Minibinder replacements against Kribbella RidA

The target was the enamine deaminase RidA (YjgF/YER057c/UK114 family) from Kribbella.

Target sequence: MSIIRTNPSELHPTPGYHHVTKVQAETLVYLAGQCPLQPSGELASGGLEGQTAQVISNILTALESAGARPEQVVRTVIYVASPDREDLSAVWTQLNASPLGPAFTTASTLLGVAQLGFPGQLVEIDVTAAL

Starting binder sequence: SAIEEIEREFVEALRNLVKILENARRKGIRLSEEERAGIRNLAERLKEGNLTGPYAEEFDRLVAEVERLLAEQ

The two are predicted to dock like this:
């Protein structure tokens, strides 16, 4: 297995992620979009920060169940239901500063969206890993 | 300009790291090794930006501040 992350000099500098993640692996692990729901199905409290913490925990649980570590994440898509760019930056930093942090050196997309699927949902993250 | 916007993103990420580290200190929260490693890795990646434009002075100050706060953890 190999995972190679690069930033070509012809592309803009990036704040933490790499432009290119090249993978040679036997197994791909796709997580469903991870939502800020507790095991009970209840939305996590504490606004965007609290919901992001719950999504981090859920991703770690799902990765562990599949035998994957955060370093083996090869793609993320981060959706934030907010019109404010500062909220996107805060989520990005919170993710990087968590036990899931190594996942976000990979090819990553960060988007503001108008709505997410569950009532009151502010964040959702797609994760792909390679074994 | 596009360069100013890119530099603003680097500085904003550094400001957020400072907030996280200061909040943990103020609340007496000891960050885990994984959390500290994540902050260190992001700070190292941001430092590689080596900003020289309008945010360069703030960038340098924030890098130093993050490094100092991490050493206190």
């Amino acid at each position: 297995m190999s995972i190679i992350r690069t930033n070509p000099s012809e592309l803009h500098p990036t704040p933490g992620y790499h432009h290119v993640t090249k993978v040679q692996a036997e197994t791909l692990v796709y997580l469903a979009g991870q939502c800020p729901l507790q095991p009970s199905g209840e939305l996590a409290s504490g606004g965007l920060e609290g919901q992001t913490a719950q999504v981090i925990s859920n991703i770690l649980t799902a990765l562990e169940s599949a035998g994957a570590r955060p370093e083996q994440v090869v793609r993320t898509v981060i959706y934030v239901a907010s019109p404010d760019r500062e909220d996107l930056s805060a989520v990005w930093t919170q993710l990087n500063a968590s036990p899931l942090g190594p996942a976000f050196t990979t090819a990553s997309t960060l988007l503001g969206v108008a709505q997410l699927g569950f009532p009151g949902q502010l964040v959702e993250i797609d994760v792909t890993a390679a074994l | 300009s596009a360069i100013e916007e890119i530099e603003r993103e680097f500085v904003e990420a550094l400001r957020n790291l400072v907030k996280i580290l200061e909040n943990a200190r103020r609340k007496g929260i000891r960050l885990s090794e994984e959390e500290r490693a994540g902050i260190r890795n992001l700070a190292e990646r941001l430092k590689e930006g080596n900003l020289t434009g309008p945010y360069a002075e703030e960038f340098d100050r924030l890098v130093a501040e993050v490094e100092r706060l991490l050493a206190e953890q």

All structures and binding effects here were computed, not measured, and may be mistaken.

The first mutant replaced binder Leu17 to Phe and Glu35 to Tyr. Predicted target engagement was greatly reduced relative to the template (the best design so far, here the starting binder). Leu17, in the first helix, had rested against target Thr93, and Glu35, in the second, against target Ala97, Ser98 and Pro99. The mutant could not be placed reliably on the target. The aromatic rings may have been too bulky, but their effects could not be separated.

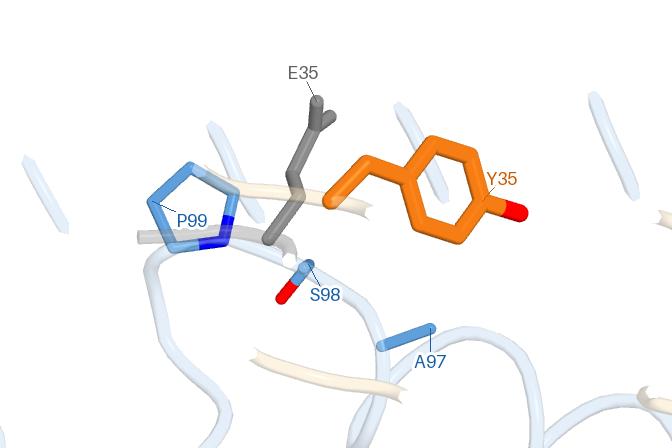
Binder Glu35 to Tyr beside target Ala97, Ser98 and Pro99, with the old side chain gray, the new one orange and target residues blue. Each close-up shows one of several predicted models, with close polar atoms joined by dashes; the description keeps to bonds found in a majority of the models.

The binder bearing Ala13 to Gly was predicted to underperform the template. Both residues only grazed target Ser89 and Thr93. Elsewhere some contacts formed, while binder Ile20 lost target Thr93 and binder Glu35 lost target Ala97 and Ser98. Glycine's flexibility may have loosened the first helix.

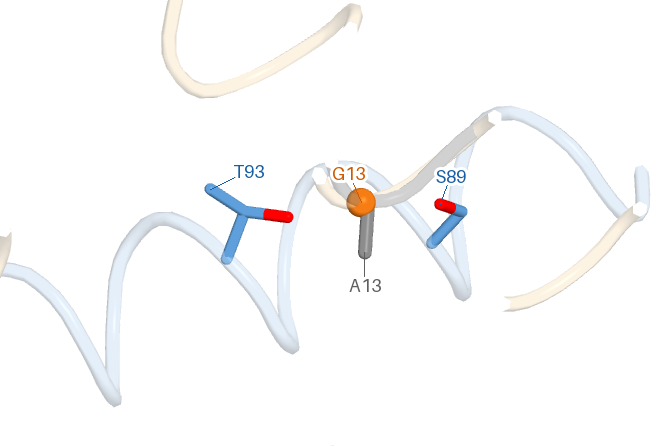
Binder Ala13 to Gly beside target Ser89 and Thr93.

The Arg45 to Leu mutant's affinity was estimated to be lower than the template's. From the second helix, Arg45 had reached a target loop, hydrogen bonding to Thr14 and the Tyr17 backbone and lying against Gly16 and His18. Leucine's shorter side chain cannot make such bonds, which probably explained the loss, though the mutant's position on the target was uncertain.

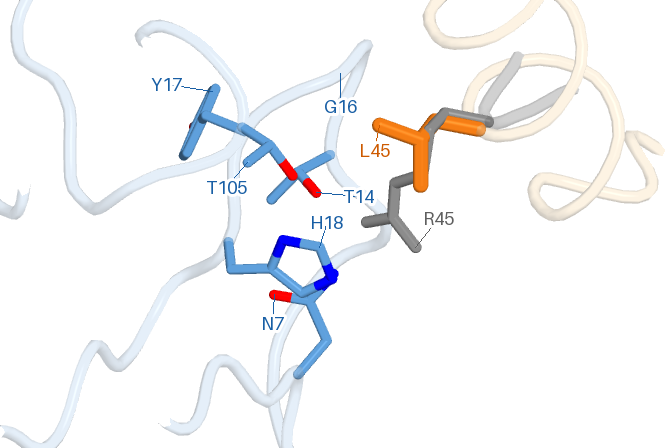
Binder Arg45 to Leu beside target Thr14, Gly16, Tyr17 and His18.

Replacing binder Asn16 to Tyr was predicted to destabilize the complex severely. Asn16, in the first helix, had hydrogen bonded to target Ser89 and leaned on target Thr93. No dependable binding mode emerged with tyrosine, whose long ring was presumably a poor substitute for a compact amide so near the target helix.

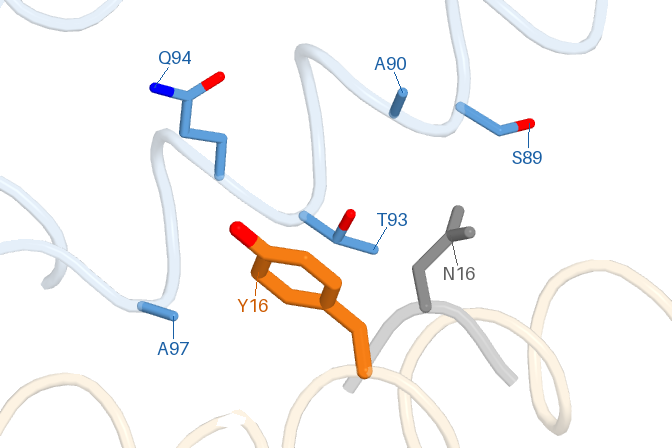
Binder Asn16 to Tyr beside target Ser89, Ala90 and Thr93.

Introducing Leu17 to Pro and Glu35 to Leu into the binder sharply lowered its predicted affinity. The original side chains had met target Thr93 and the target's Ala97 to Pro99 stretch, respectively, and the mutant had no trustworthy placement. Proline can distort a helix, but either replacement could have been responsible.

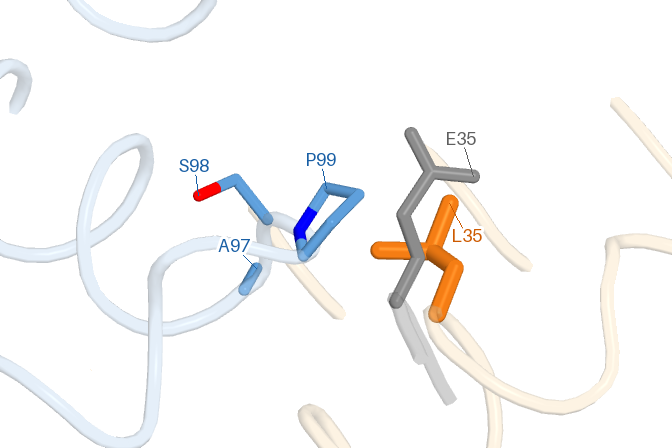
Binder Glu35 to Leu beside target Ala97, Ser98 and Pro99.

With binder Glu9 to Met and Leu42 to Phe, predicted engagement was greatly improved. Met9 gave up Glu9's salt bridge to target Arg85 and found no lasting partner. In the second helix, Leu42 had touched target Asn96, whereas Phe42 covered both Thr93 and Asn96. Binder Asn16 added hydrogen bonds to target Thr93 and the Ser89 backbone, and binder Ile6 reached target His12, while binder Ile20, Glu34 and Glu35 lost contacts. The broader ring plausibly filled the interface better, although neither replacement was tested alone. This mutant became the template.

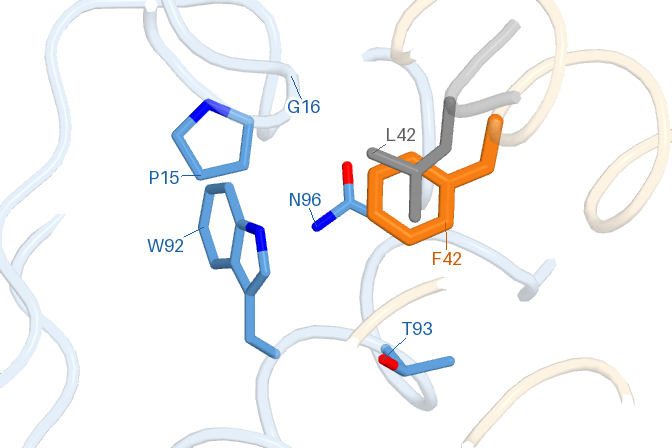
Binder Leu42 to Phe beside target Trp92, Thr93 and Asn96.

The binder bearing Gly38 to Ala outperformed the template in the prediction. Gly38, in the second helix, had only skimmed target Asn96, Ala97 and Ser98, whereas alanine settled against Ala97. Binder Glu34 and Glu35 gained contact with target Pro99, and binder Ile39 with target Ala97, although binder Asn16 lost its bond to target Thr93. The methyl group probably filled a small gap and steadied the helix. Ala38 joined Met9 and Phe42 in the template.

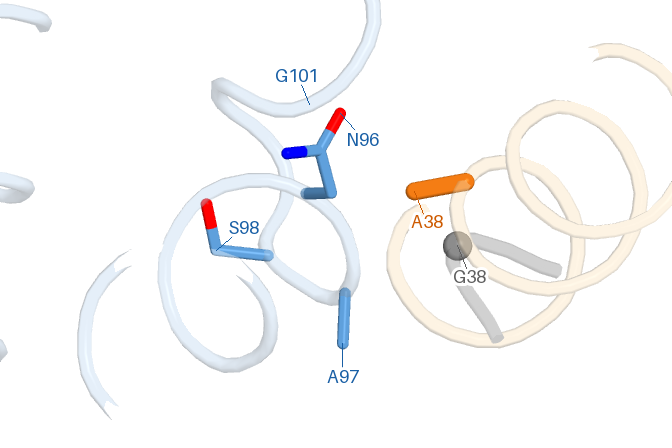
Binder Gly38 to Ala beside target Asn96, Ala97 and Ser98.

The Phe42 to Tyr mutant's affinity was estimated to be below the template's. The ring stayed against target Thr93 and Asn96 and gained a hydrogen bond to target Trp92, but binder Asn16 lost its bond to the target's Ser89 backbone. The new bond may not have repaid the cost of accommodating a hydroxyl.

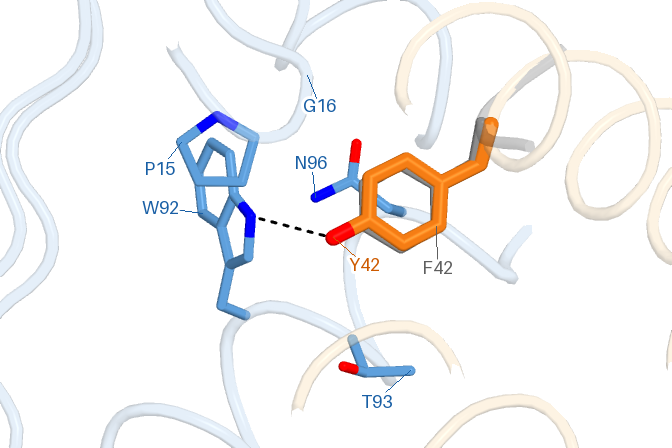
Binder Phe42 to Tyr beside target Trp92, Thr93 and Asn96.

Replacing binder Ala13 to Pro left the complex's predicted stability about unchanged. Ala13 had by now acquired a backbone hydrogen bond to target Thr93, while proline only brushed target Ser89, Trp92 and Thr93. Binder Ile6 shifted from target His12 to target Pro13. The backbone bond seemed dispensable, and the template kept alanine.

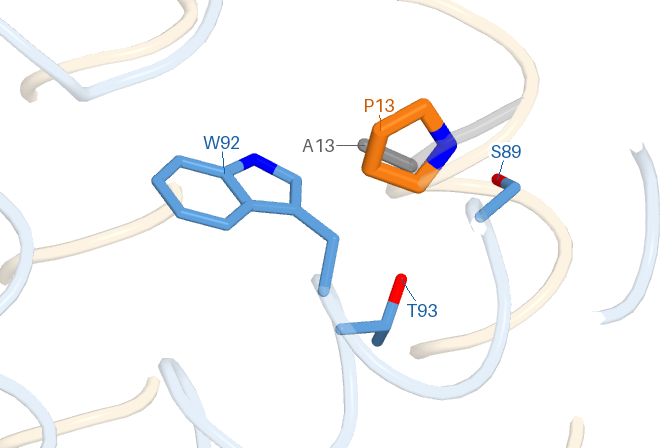
Binder Ala13 to Pro beside target Ser89, Trp92 and Thr93.

Introducing Asn16 to Leu and Phe42 to Gln into the binder greatly lowered its expected affinity. Leucine could not reproduce Asn16's hydrogen bonds to target Ser89, and glutamine lacked the ring that had covered target Thr93 and Asn96. The mutant could not be docked with confidence, and either loss might have accounted for that.

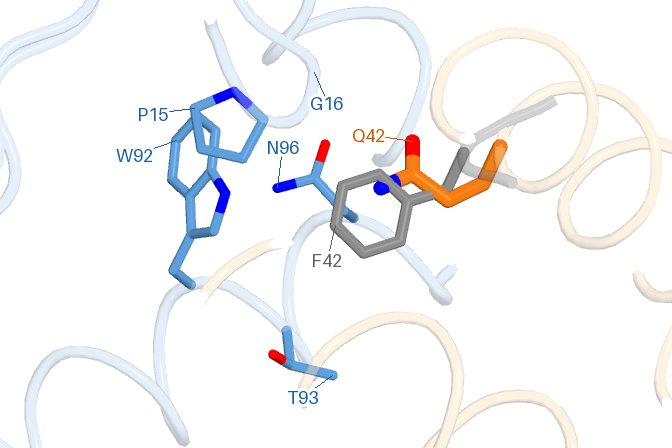
Binder Phe42 to Gln beside target Trp92, Thr93 and Asn96.

With binder Phe42 to Asn alone, modelled engagement fell far below the template's. The ring over target Thr93 and Asn96 gave way to a short polar side chain, and no credible arrangement of the complex was found. Together with the tyrosine result, this suggested that the site favored a large, wholly nonpolar group.

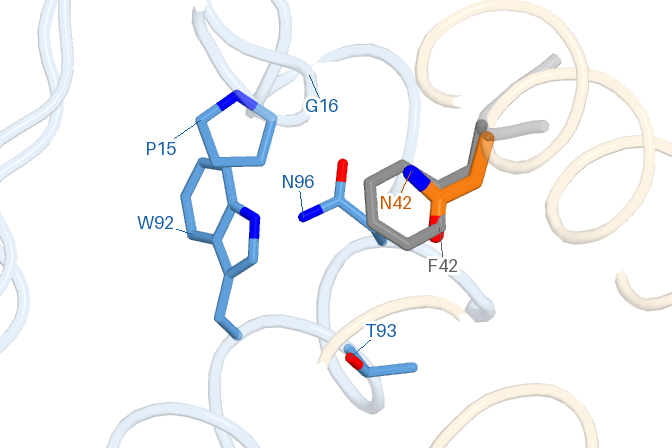
Binder Phe42 to Asn beside target Trp92, Thr93 and Asn96.

The binder bearing Leu17 to Tyr was predicted to underperform the template by a wide margin. Tyrosine kept leucine's contact with target Thr93, reached target Ala97 and hydrogen bonded to its backbone. Binder Asn16 regained its bond to target Thr93, but binder Phe42 lost that residue and binder Glu35 lost target Pro99. The larger ring may have dislodged the second helix.

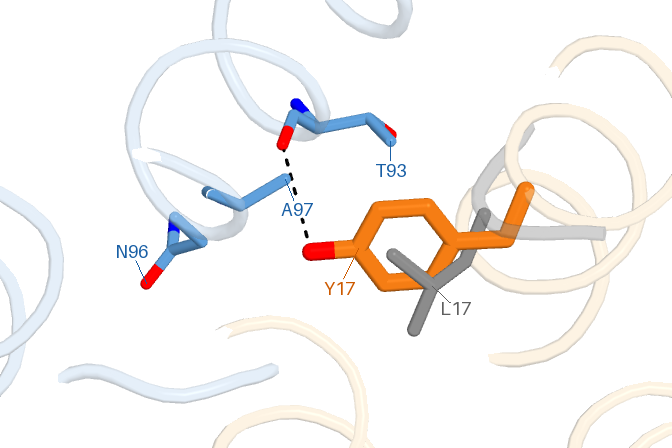
Binder Leu17 to Tyr beside target Thr93, Asn96 and Ala97.

The Glu12 to Asn mutant's estimated affinity was close to the template's. Both side chains, on the first helix, made only glancing contact with target Ser89, so the negative charge appeared to matter little. The replacement was not kept.

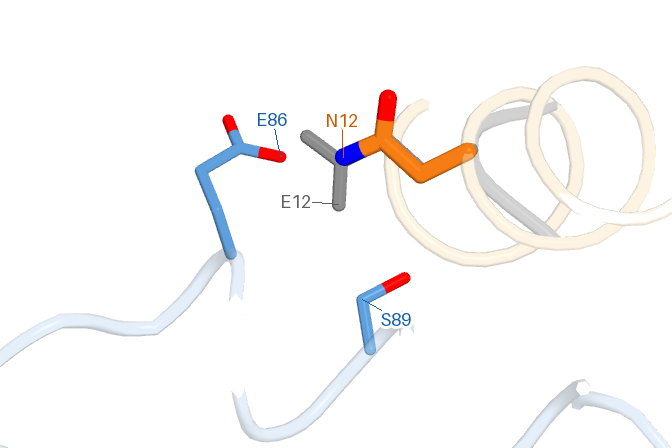
Binder Glu12 to Asn beside target Glu86 and Ser89.

Replacing binder Glu48 to Leu made little difference to the complex's predicted stability. Glu48, in the second helix, had only just reached target His18, and leucine made no persistent contact. The position seemed peripheral, and the template kept glutamate.

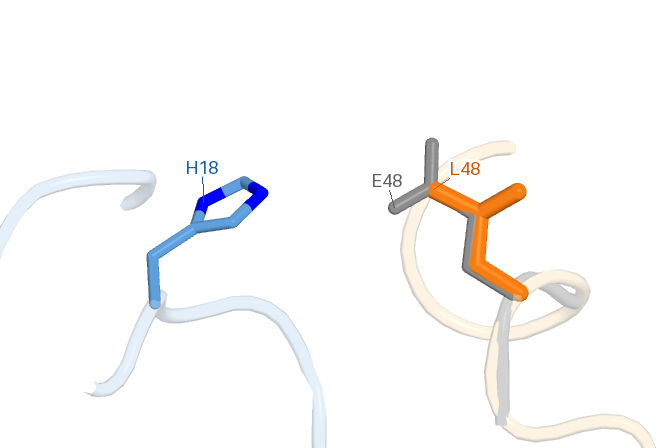
Binder Glu48 to Leu beside target His18.

Introducing Ala13 to Pro and Arg25 to Lys into the binder kept its predicted affinity about level. Proline again traded the backbone bond to target Thr93 for faint contacts with target Ser89, Trp92 and Thr93, and binder Ile6 lost target His12. Neither Arg25 nor Lys25, in the first helix, engaged the target steadily. Neither replacement was carried forward.

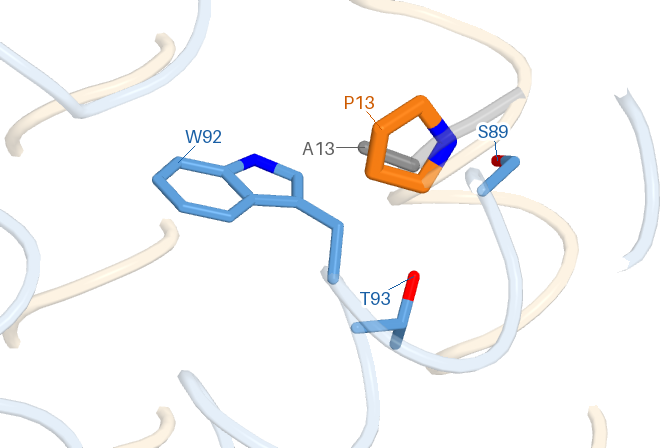
Binder Ala13 to Pro beside target Ser89, Trp92 and Thr93.

With binder Ile6 to Leu and Ala38 to Leu, predicted engagement was greatly reduced. Ile6 had rested on target His12, whereas Leu6 only skimmed target His12 and Pro13. Leu38 met target Ser98, Pro99 and Pro102 instead of Ala97. Binder Glu34 and Glu35 lost target Pro99, and binder Ile39 lost target Ala97, though binder Asn16 bonded to target Thr93. Leu38 may have wedged the second helix away, but Leu6 could also have contributed.

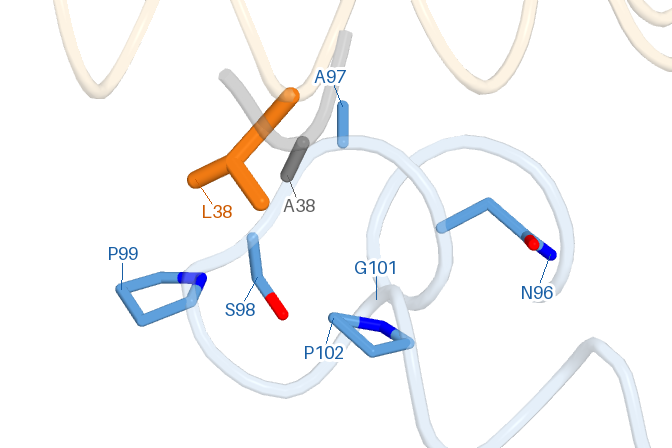
Binder Ala38 to Leu beside target Ala97, Ser98, Pro99 and Pro102.

The binder bearing Glu12 to Ala was predicted to perform like the template, and it was not adopted. Alanine, like glutamate and asparagine, scarcely reached target Ser89, again suggesting that this side chain contributed little.

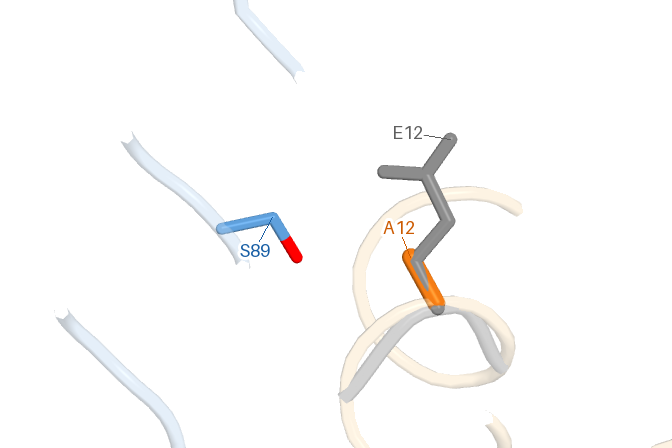
Binder Glu12 to Ala beside target Ser89.

The mutant with Ala13 to Asn and Asn16 to Thr had a lower estimated affinity than the template. Asn13 hydrogen bonded to target Thr93, taking over from Ala13's backbone bond. Thr16 still lay against target Thr93 but lacked Asn16's bonds to target Ser89. Their loss was a plausible cause, though the two replacements were not separated.

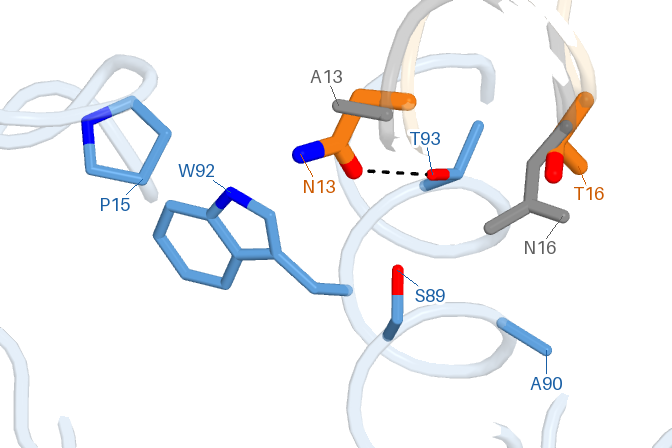
Binder Ala13 to Asn and Asn16 to Thr beside target Ser89, Trp92 and Thr93.

Replacing binder Ala38 to Pro was predicted to destabilize the complex. Proline kept the contact with target Ala97 and added Ser98, but binder Glu34 and Glu35 both lost target Pro99. Its rigid ring may have bent or displaced this part of the second helix.

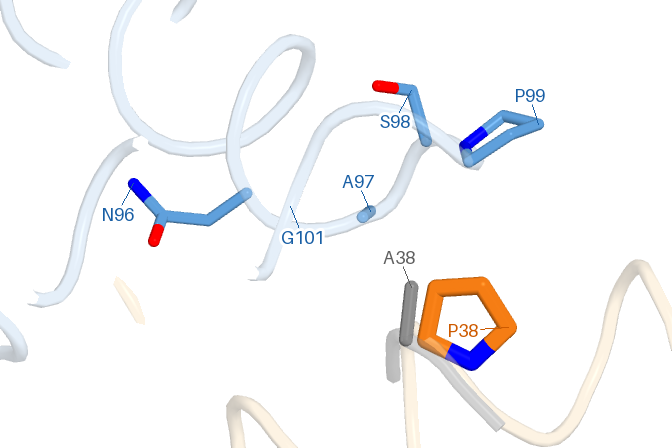
Binder Ala38 to Pro beside target Ala97, Ser98 and Pro99.

The best design overall carried Glu9 to Met, Gly38 to Ala and Leu42 to Phe. It was predicted to bind far better than the starting binder, with a confidently modelled interface.

Final binder sequence: SAIEEIERMFVEALRNLVKILENARRKGIRLSEEERAAIRNFAERLKEGNLTGPYAEEFDRLVAEVERLLAEQ

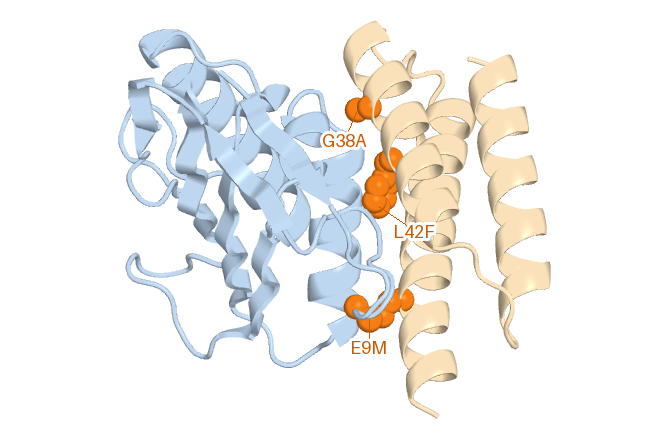
The whole final complex, with the target pale blue, the binder pale orange and the side chains that differ from the start as orange spheres.

The predictions favored a close fit along the target's Ser89 to Ala97 helix. They preferred a nonpolar ring at binder position 42, with Phe over target Thr93 and Asn96, and a small helix-forming residue at position 38, with Ala against target Ala97. Binder Asn16 supplied a compact hydrogen-bonding group for target Ser89, and binder Leu17 a medium aliphatic side chain beside target Thr93. A long polar side chain was favored at binder position 45, where Arg ended up bonding to the target's Gly16 backbone and Asn96. Binder Ile6, Phe10 and Leu46 covered the target's His12 to Pro15 loop, binder Ile20 and Ile39 lined the target helix, and binder Glu34 and Glu35 met target Pro99, though none of these was varied alone.

In the binder, the predictions disfavored Gly at 13, Tyr at 16 or 17, Gly or Pro at 38, Tyr or Asn at 42, and Leu at 45, while positions 12, 25 and 48 tolerated the replacements tried. An extra hydrogen bond did not ensure better predicted binding, as both Tyr17 and Tyr42 gained one while neighboring binder residues lost contacts.